# Side-chain swaps in a minibinder against a DUF4258 protein

The target was a DUF4258 domain-containing protein from Myxococcia.

Target sequence: MDVTQPLKPPDARRLIGAILATGLVLLSDHAVKEMEKDDLDMGDALNVLRAGIVREPEWENGEWRYHVETPRMTFVIALESEATLVIVTAWRKKP

Starting minibinder: MKIIKVNLDVPDSEKSNKNLKEAFKEAGKILEKEDEVYILEKYKNGYKIAALSEFDGTLVQKNRFPGLFKTEEEAMKALKKYEEEELNQ

Folding the sequences together gives this model.
């Protein structure tokens, strides 16, 4: 699977699941700060990444990024390889 | 301190992914007994260090060692310095 090209949401959903099971999740420094600001922890991140809705990829800052979200939270990720994803940022959604 | 060395200076992305997956499997076994494990990753232009822990069955890395080290010696020096600082706090 070529992660340098944008993945349709079903393919991204599948790859995220595989990475959570046998790969690596990298927290960027920015994501750590944003999660602390909104009182989000790794439990929240994993719950959203496992079960959240994956949106269409967006080209941002030189890479394809994916919004994964529930009604209450959004996590933005990059799929760095078939084995690694990066949490780029996150926030609690306003009601 | 537990350290896994992995070679990612390879021309084929499928082989680099295989090497990573093998390193992650080894890391998972180490993390059954240890709180952290470090992966020393060799790239064409140098080395990176991944500091790994486990959360709820998933391997998680924080960006504790940002950037690229020119040599293995420089990377190992950074790890030893970090270990010394942890012991002194």
């Amino acid at each position: 699977m070529d992660v340098t090209q944008p993945l349709k949401p079903p393919d991204a959903r599948r790859l995220i699941g595989a990475i959570l099971a046998t790969g690596l999740v990298l927290l960027s420094d920015h994501a750590v700060k944003e999660m602390e600001k909104d009182d989000l922890d790794m439990g929240d991140a994993l719950n959203v990444l496992r079960a959240g809705i994956v949106r269409e990829p967006e080209w941002e800052n030189g890479e394809w990024r994916y919004h994964v979200e529930t009604p209450r939270m959004t996590f933005v990720i990059a799929l760095e390889s078939e084995a690694t994803l990066v949490i780029v940022t996150a926030w609690r959604k306003k009601p | 301190m537990k350290i896994i060395k992995v070679n990612l200076d390879v021309p084929d992305s499928e082989k680099s992914n295989k090497n990573l997956k093998e390193a992650f499997k080894e890391a998972g076994k180490i993390l059954e007994k240890e709180d952290e494990v470090y992966i020393l990753e060799k790239y064409k232009n140098g080395y990176k260090i991944a500091a790994l822990s486990e959360f709820d069955g998933t391997l998680v890395q924080k960006n504790r060692f940002p950037g690229l080290f020119k040599t293995e010696e420089e990377a190992m020096k950074a790890l030893k310095k970090y270990e010394e600082e942890e012991l002194n706090q």

All structures and binding effects described here were computed rather than measured.

## 1. Position 59

Phenylalanine in place of Leu59, on the binder's fourth strand, was predicted to diminish binding sharply. The leucine had rested against target Leu24 while its backbone hydrogen-bonded to that of target Val25. The variant could not be placed on the target with confidence, perhaps because a ring was too bulky where the strands paired. The starting design remained the current lead.

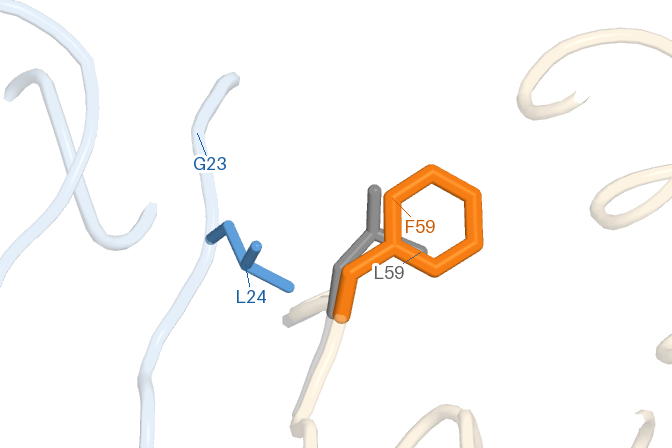
Phenylalanine in place of Leu59 near target Gly23 and Leu24, with the old side chain gray, the new one orange and target residues blue. Throughout, dashed lines are the polar contacts of just the one model drawn; the text goes by what most predictions agree on, which may be fewer bonds.

## 2. Positions 12 and 28

With tyrosine in place of Asp12 in a loop and lysine in place of Gly28 in the first helix, the modelled interface improved. Neither original residue had made steady contact. The long lysine side chain reached the backbone of target Ala21 with a hydrogen bond, while the tyrosine grazed target Glu80. Either swap could have supplied the gain, and both entered the current lead.

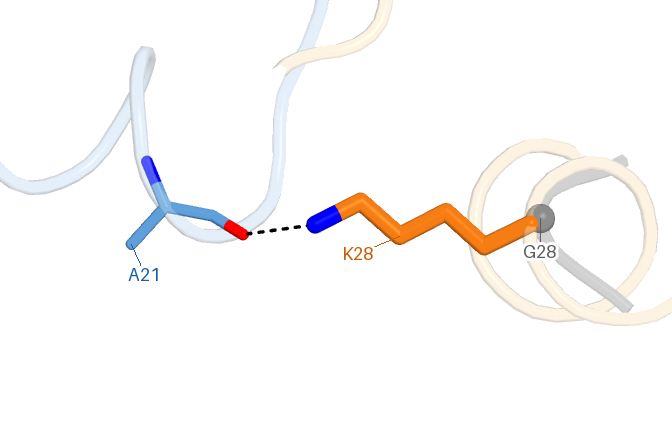
Lysine in place of Gly28, with target Ala21.

## 3. Positions 59 and 61

Isoleucine in place of both Leu59 and Gln61 was predicted to destabilize the complex severely. These fourth-strand residues had paired with the target backbone at Val25 and Leu27, and no reliable binding arrangement emerged without them. Isoleucine generally suits strands, but its branch near the backbone may have fitted poorly at either site. The variant was discarded.

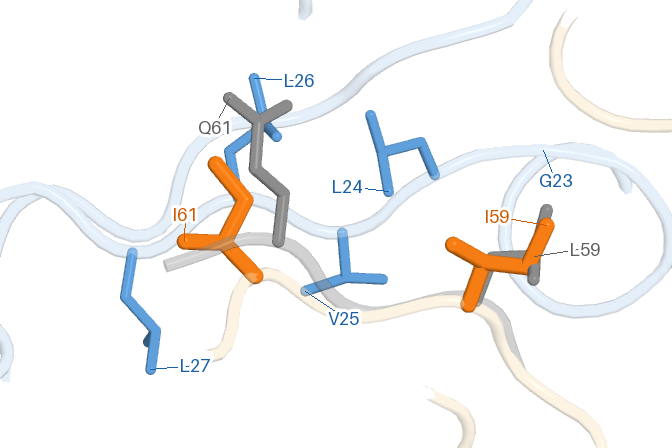
Isoleucine in place of Leu59 and Gln61, along target Gly23 to Leu27.

## 4. Positions 52 and 55

Isoleucine in place of Leu52 and leucine in place of Phe55, both on the third strand, were predicted to be tolerated, with little net change. Binder position 52 still met target Leu24, and the smaller residue at 55 held target Met42 and Leu46 while losing Gly43. Among other shifts, a salt bridge formed between binder Lys21 and target Glu82 as that between binder Asp56 and target Arg50 disappeared. Gains and losses apparently balanced, and the current lead was unchanged.

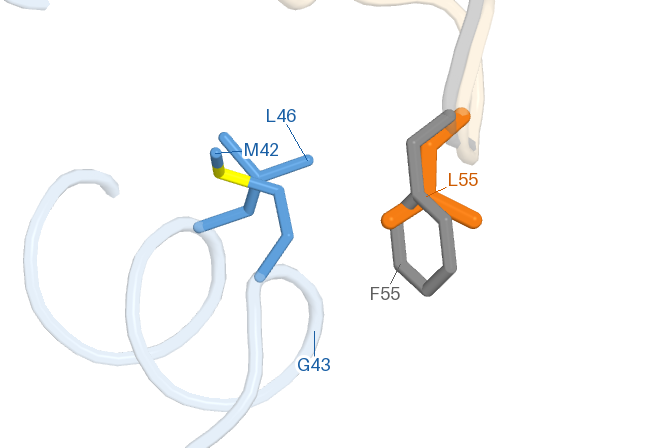
Leucine in place of Phe55, with target Met42, Gly43 and Leu46.

## 5. Positions 55 and 56

The modelled interface held about level with tyrosine in place of Phe55 and alanine in place of Asp56. Tyrosine covered the same helical patch as phenylalanine, at target Met42, Gly43 and Leu46. In the adjoining loop, alanine gave up the salt bridge and backbone hydrogen bond to target Arg50, suggesting that this pairing contributed little. Neither swap was kept.

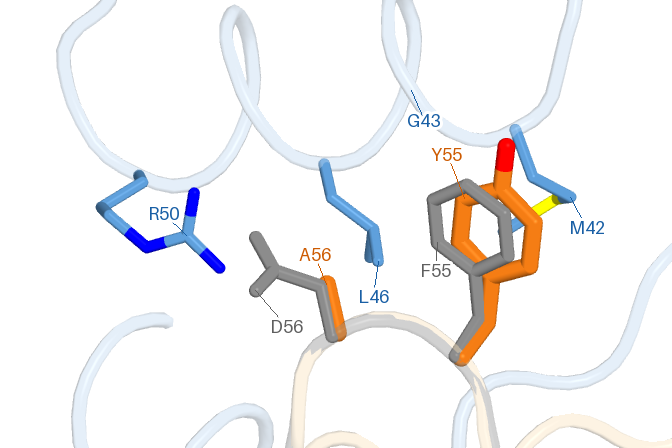
Tyrosine in place of Phe55 and alanine in place of Asp56, with target Met42, Gly43, Leu46 and Arg50.

## 6. Positions 52 and 63

Phenylalanine in place of Leu52, together with serine in place of Asn63, was predicted to be highly damaging. The ring still touched target Leu24, but the shorter serine, on the fourth strand, lost asparagine's hydrogen bond and packing with target Asp29. Crowding at 52 and an uncompensated loss at 63 were both plausible causes. The current lead stood.

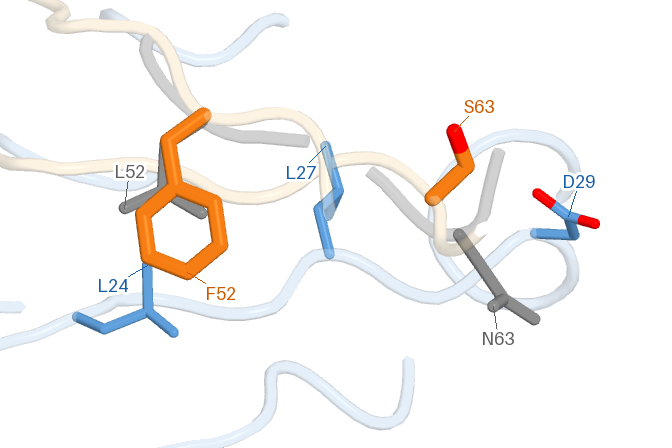
Phenylalanine in place of Leu52 and serine in place of Asn63, with target Leu24, Leu27 and Asp29.

## 7. Position 63

Glycine in place of Asn63 was predicted to boost binding. The contact with target Asp29 gave way to a hydrogen bond between the backbones of the glycine and target Leu27. Next door, binder Arg64 gained packing against target Leu26 and a salt bridge to target Glu80. Glycine permits backbone angles that other residues resist, which may have let the strand pairing extend. This variant became the current lead.

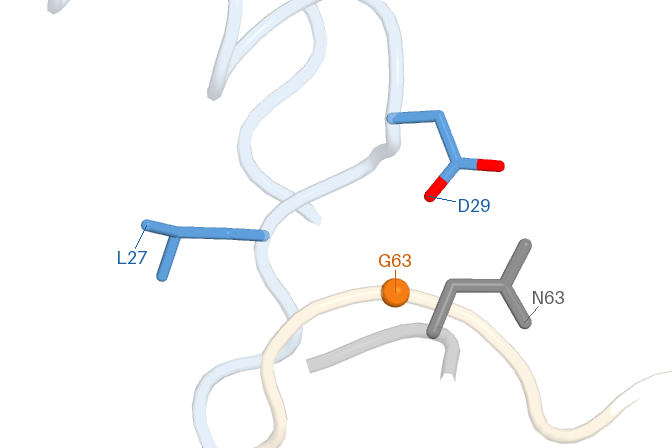
Glycine in place of Asn63, with target Leu27 and Asp29.

## 8. Positions 38 and 55

Phenylalanine in place of Tyr38 and methionine in place of Phe55 were together predicted to stabilize the complex. Position 38, on the binder's second strand, had no steady target contact before or after. Methionine retained target Met42 and Leu46 but not Gly43, and its flexibility may have let the binder settle differently.

Binder Asn17 gained a hydrogen bond to target Glu82, while binder Leu20 and Val60 reached target Ala83 and Leu46, respectively. Losses included the salt bridge to target Arg50. Neither swap could be credited alone, and both were carried forward.

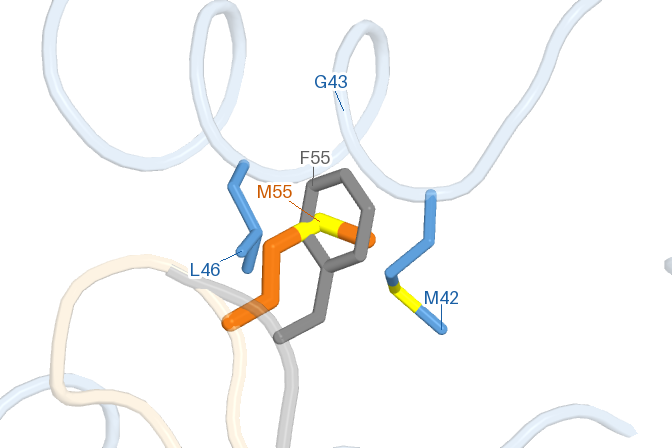
Methionine in place of Phe55, with target Met42, Gly43 and Leu46.

## 9. Position 61

With tyrosine in place of Gln61, the modelled interface deteriorated greatly. Glutamine had paired with the backbone of target Val25, lain against target Leu26 and Leu27, and hydrogen-bonded to the latter's backbone. The variant yielded no trustworthy placement. A rigid ring probably could not reproduce the fit of a slender chain with an amide tip, and glutamine stayed.

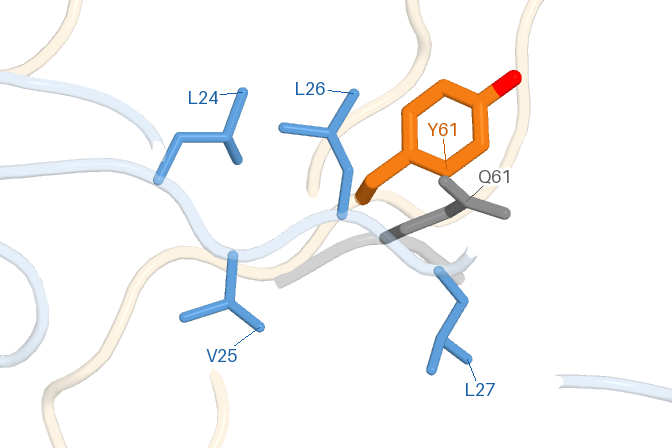
Tyrosine in place of Gln61, along target Leu24 to Leu27.

## 10. Position 64

Proline in place of Arg64, on the fourth strand, was predicted to diminish binding substantially. In the current lead, arginine only brushed target Leu26 and Leu27, and proline just skimmed target Asp29. Farther away, binder Asn17 and Leu20 lost their contacts with target Glu82 and Ala83. Proline restricts the backbone and lacks an amide hydrogen, so it may have distorted the strand and shifted the binder. The swap was dropped.

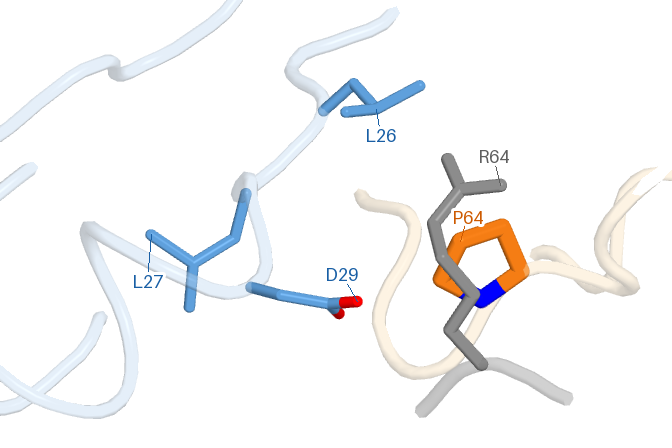
Proline in place of Arg64, with target Leu26, Leu27 and Asp29.

## 11. Positions 39 and 61

A variant with histidine in place of Ile39 and phenylalanine in place of Gln61 was predicted to destabilize the complex markedly. On the second strand, histidine lost isoleucine's light contact with target Leu24. Phenylalanine preserved the contacts with target Val25 and Leu26 but lost both packing and hydrogen bonding at target Leu27. Its lack of a polar tip offered one explanation, though histidine might also have disturbed the binder's fold. Neither swap was retained.

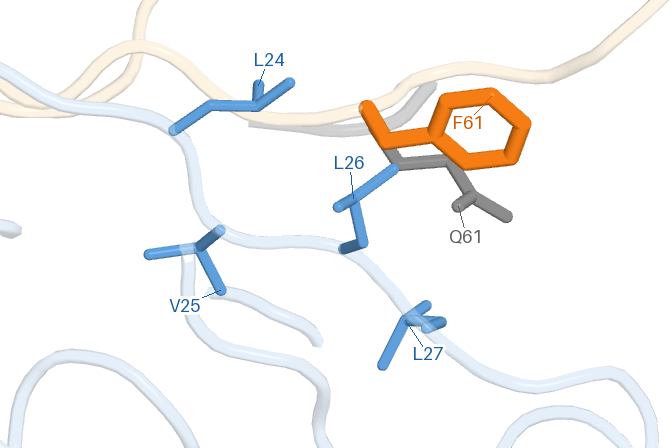
Phenylalanine in place of Gln61, along target Leu24 to Leu27.

## 12. Positions 59 and 60

Combining phenylalanine in place of Leu59 with methionine in place of Val60 was predicted to be severely damaging. Valine had sat against target Met42 and Leu46, and no dependable model of the new complex emerged. Because phenylalanine at 59 had already fared badly alone, the result showed only that methionine did not rescue it. The current lead was kept.

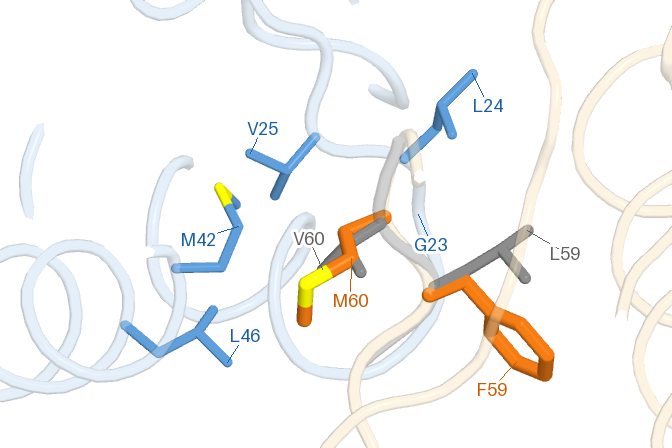
Phenylalanine in place of Leu59 and methionine in place of Val60, with target Gly23 to Val25, Met42 and Leu46.

## 13. Position 17

Glutamate in place of Asn17, in the first helix, was predicted to be roughly neutral. Asparagine had hydrogen-bonded to target Glu82, whereas glutamate bonded to target Ser81 and the backbone of Glu82 and Ala83. The richer network may have been offset by the cost of bringing a negative charge beside target Glu82. Asparagine remained in the current lead.

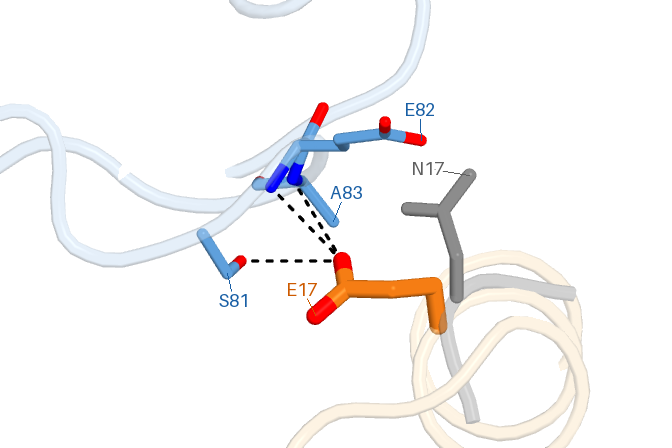
Glutamate in place of Asn17, with target Ser81, Glu82 and Ala83.

## 14. Positions 59 and 61

Isoleucine in place of Leu59 and phenylalanine in place of Gln61 made the modelled interface deteriorate drastically. The original pair had gripped the target strand from Leu24 to Leu27, and the variant had no convincing bound arrangement. Both swaps had appeared in earlier poor variants, again suggesting that side-chain shape mattered here, although their effects could not be separated. Both were set aside.

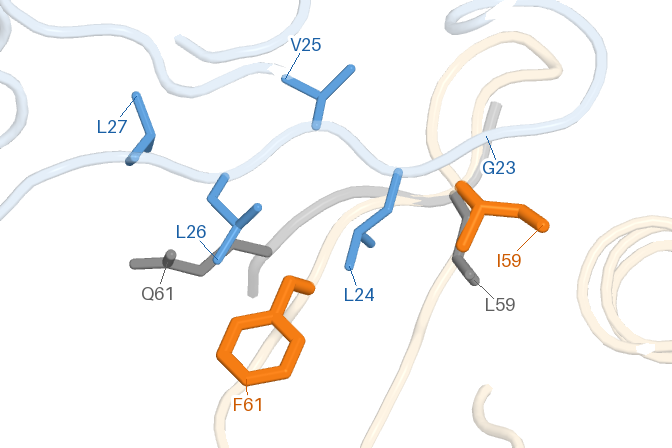
Isoleucine in place of Leu59 and phenylalanine in place of Gln61, along target Gly23 to Leu27.

## 15. Position 28

Leucine in place of Lys28 was predicted to be tolerated, leaving binding about the same. Its hydrocarbon side chain could not hydrogen-bond to target Ala21 and found no other steady contact. That bond therefore seemed dispensable, hinting that binder Tyr12 may have mattered more in the second variant. The current lead kept its lysine.

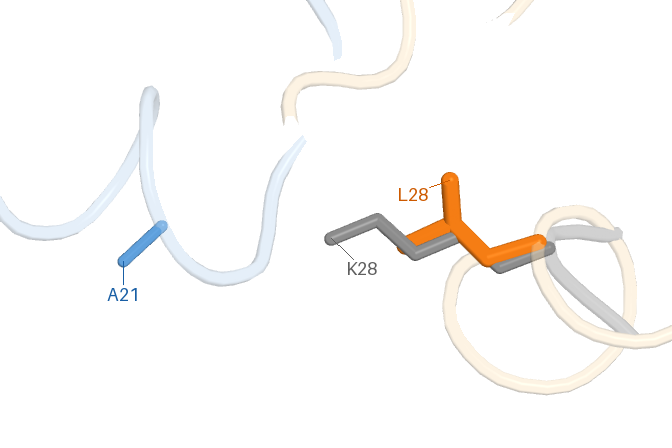
Leucine in place of Lys28, with target Ala21.

## 16. Positions 59 and 64

Methionine in place of Leu59, paired with leucine in place of Arg64, was predicted to diminish binding greatly. Methionine maintained the backbone pairing with target Val25 but lay against target Gly23 instead of Leu24, and the new leucine made no lasting contact. Among other rearrangements, binder Asn17 and Lys28 lost their hydrogen bonds to the target. Poorer hydrophobic cover of target Leu24 was a plausible cause, though the swap at 64 could have contributed. The variant was not adopted.

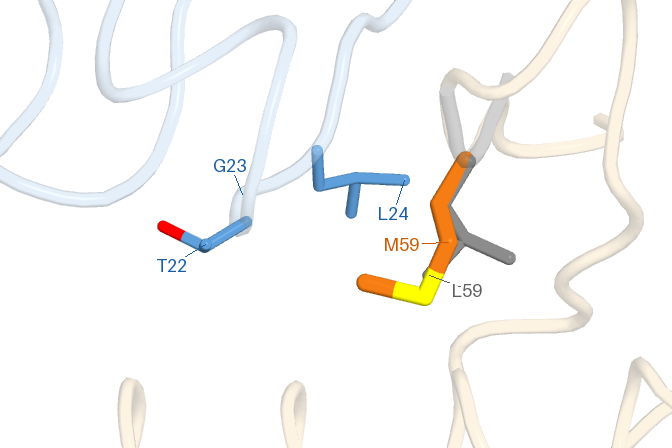
Methionine in place of Leu59, with target Thr22, Gly23 and Leu24.

## 17. Positions 20 and 24

In the binder's first helix, phenylalanine in place of Leu20 and arginine in place of Phe24 were predicted to destabilize the complex strongly. The new ring at 20 kept target Ala83 and added Ser81. Arginine hydrogen-bonded to the backbone of target Thr22 and still touched Gly23, but abandoned Leu24, Ala83 and Thr84. A charged chain was probably a poor substitute for the ring on this largely nonpolar patch, although added bulk at 20 might also have hurt. The current lead did not change.

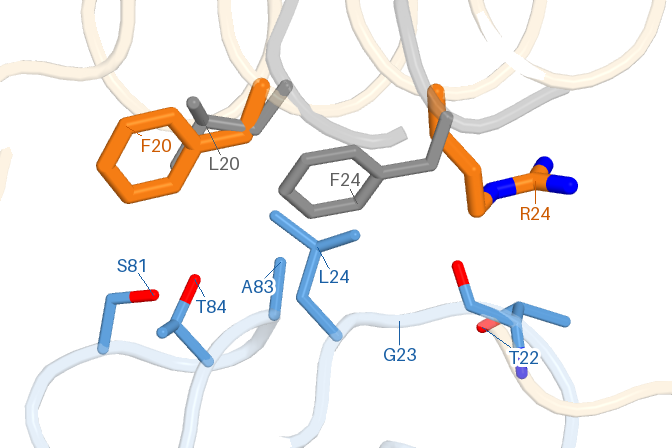
Phenylalanine in place of binder Leu20 and arginine in place of Phe24, with target Thr22 to Leu24, Ser81, Ala83 and Thr84.

## 18. Positions 12 and 56

Two loop swaps, tryptophan in place of Tyr12 and threonine in place of Asp56, were predicted to be very damaging. In the current lead, tyrosine lay against target Met1 and Glu82 and hydrogen-bonded to both. Tryptophan, larger and without the hydroxyl, made no steady contact, and binder Asn17 also lost its bond to target Glu82. Threonine hydrogen-bonded to target Arg50, which aspartate had only grazed, so the loss at 12 seemed the likelier cause. Neither swap was carried forward.

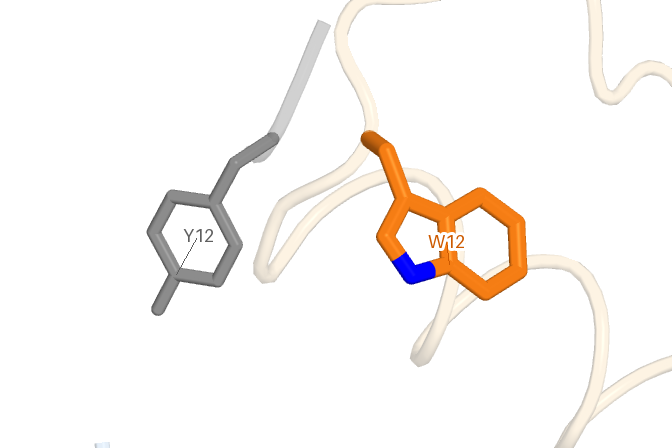
Tryptophan in place of Tyr12, with the old binder laid onto the new pose and no target residue close enough to draw.

## The final design

The best design was the eighth variant: MKIIKVNLDVPYSEKSNKNLKEAFKEAKKILEKEDEVFILEKYKNGYKIAALSEMDGTLVQKGRFPGLFKTEEEAMKALKKYEEEELNQ

It differed from the start at Tyr12, Lys28, Phe38, Met55 and Gly63. Together these swaps were predicted to be highly advantageous, and the interface was modelled with confidence.

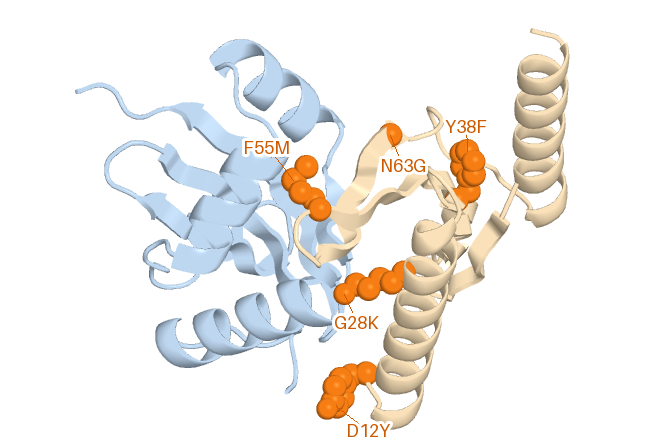
The final complex, with the target pale blue, the binder pale orange and side chains that differ from the start as orange spheres.

## What this target wants from a binder

The predictions favored a binder strand paired with the target's Leu24 to Leu27 stretch, carrying leucine at 59 and a slender, polar glutamine at 61. Every variant that changed either fared far worse, including single aromatic swaps at each. Glycine was preferred to asparagine at 63, apparently because it extended the backbone pairing.

Around that strand, the models favored nonpolar packing: binder Phe24 and an aliphatic residue at 52 against target Leu24, and binder Met55 and Val60 against target Met42 and Leu46. Position 55 also accepted leucine or an aromatic ring. At the rim, binder Tyr12 and Asn17 supplied hydrogen bonds around target Glu82, whereas the bonds to target Ala21 and Arg50 appeared optional.

The predictions argued against rings at binder positions 59 and 61 and proline at 64. Less certainly, because they came in paired swaps, they also disfavored arginine at 24, phenylalanine at 52 and tryptophan at 12.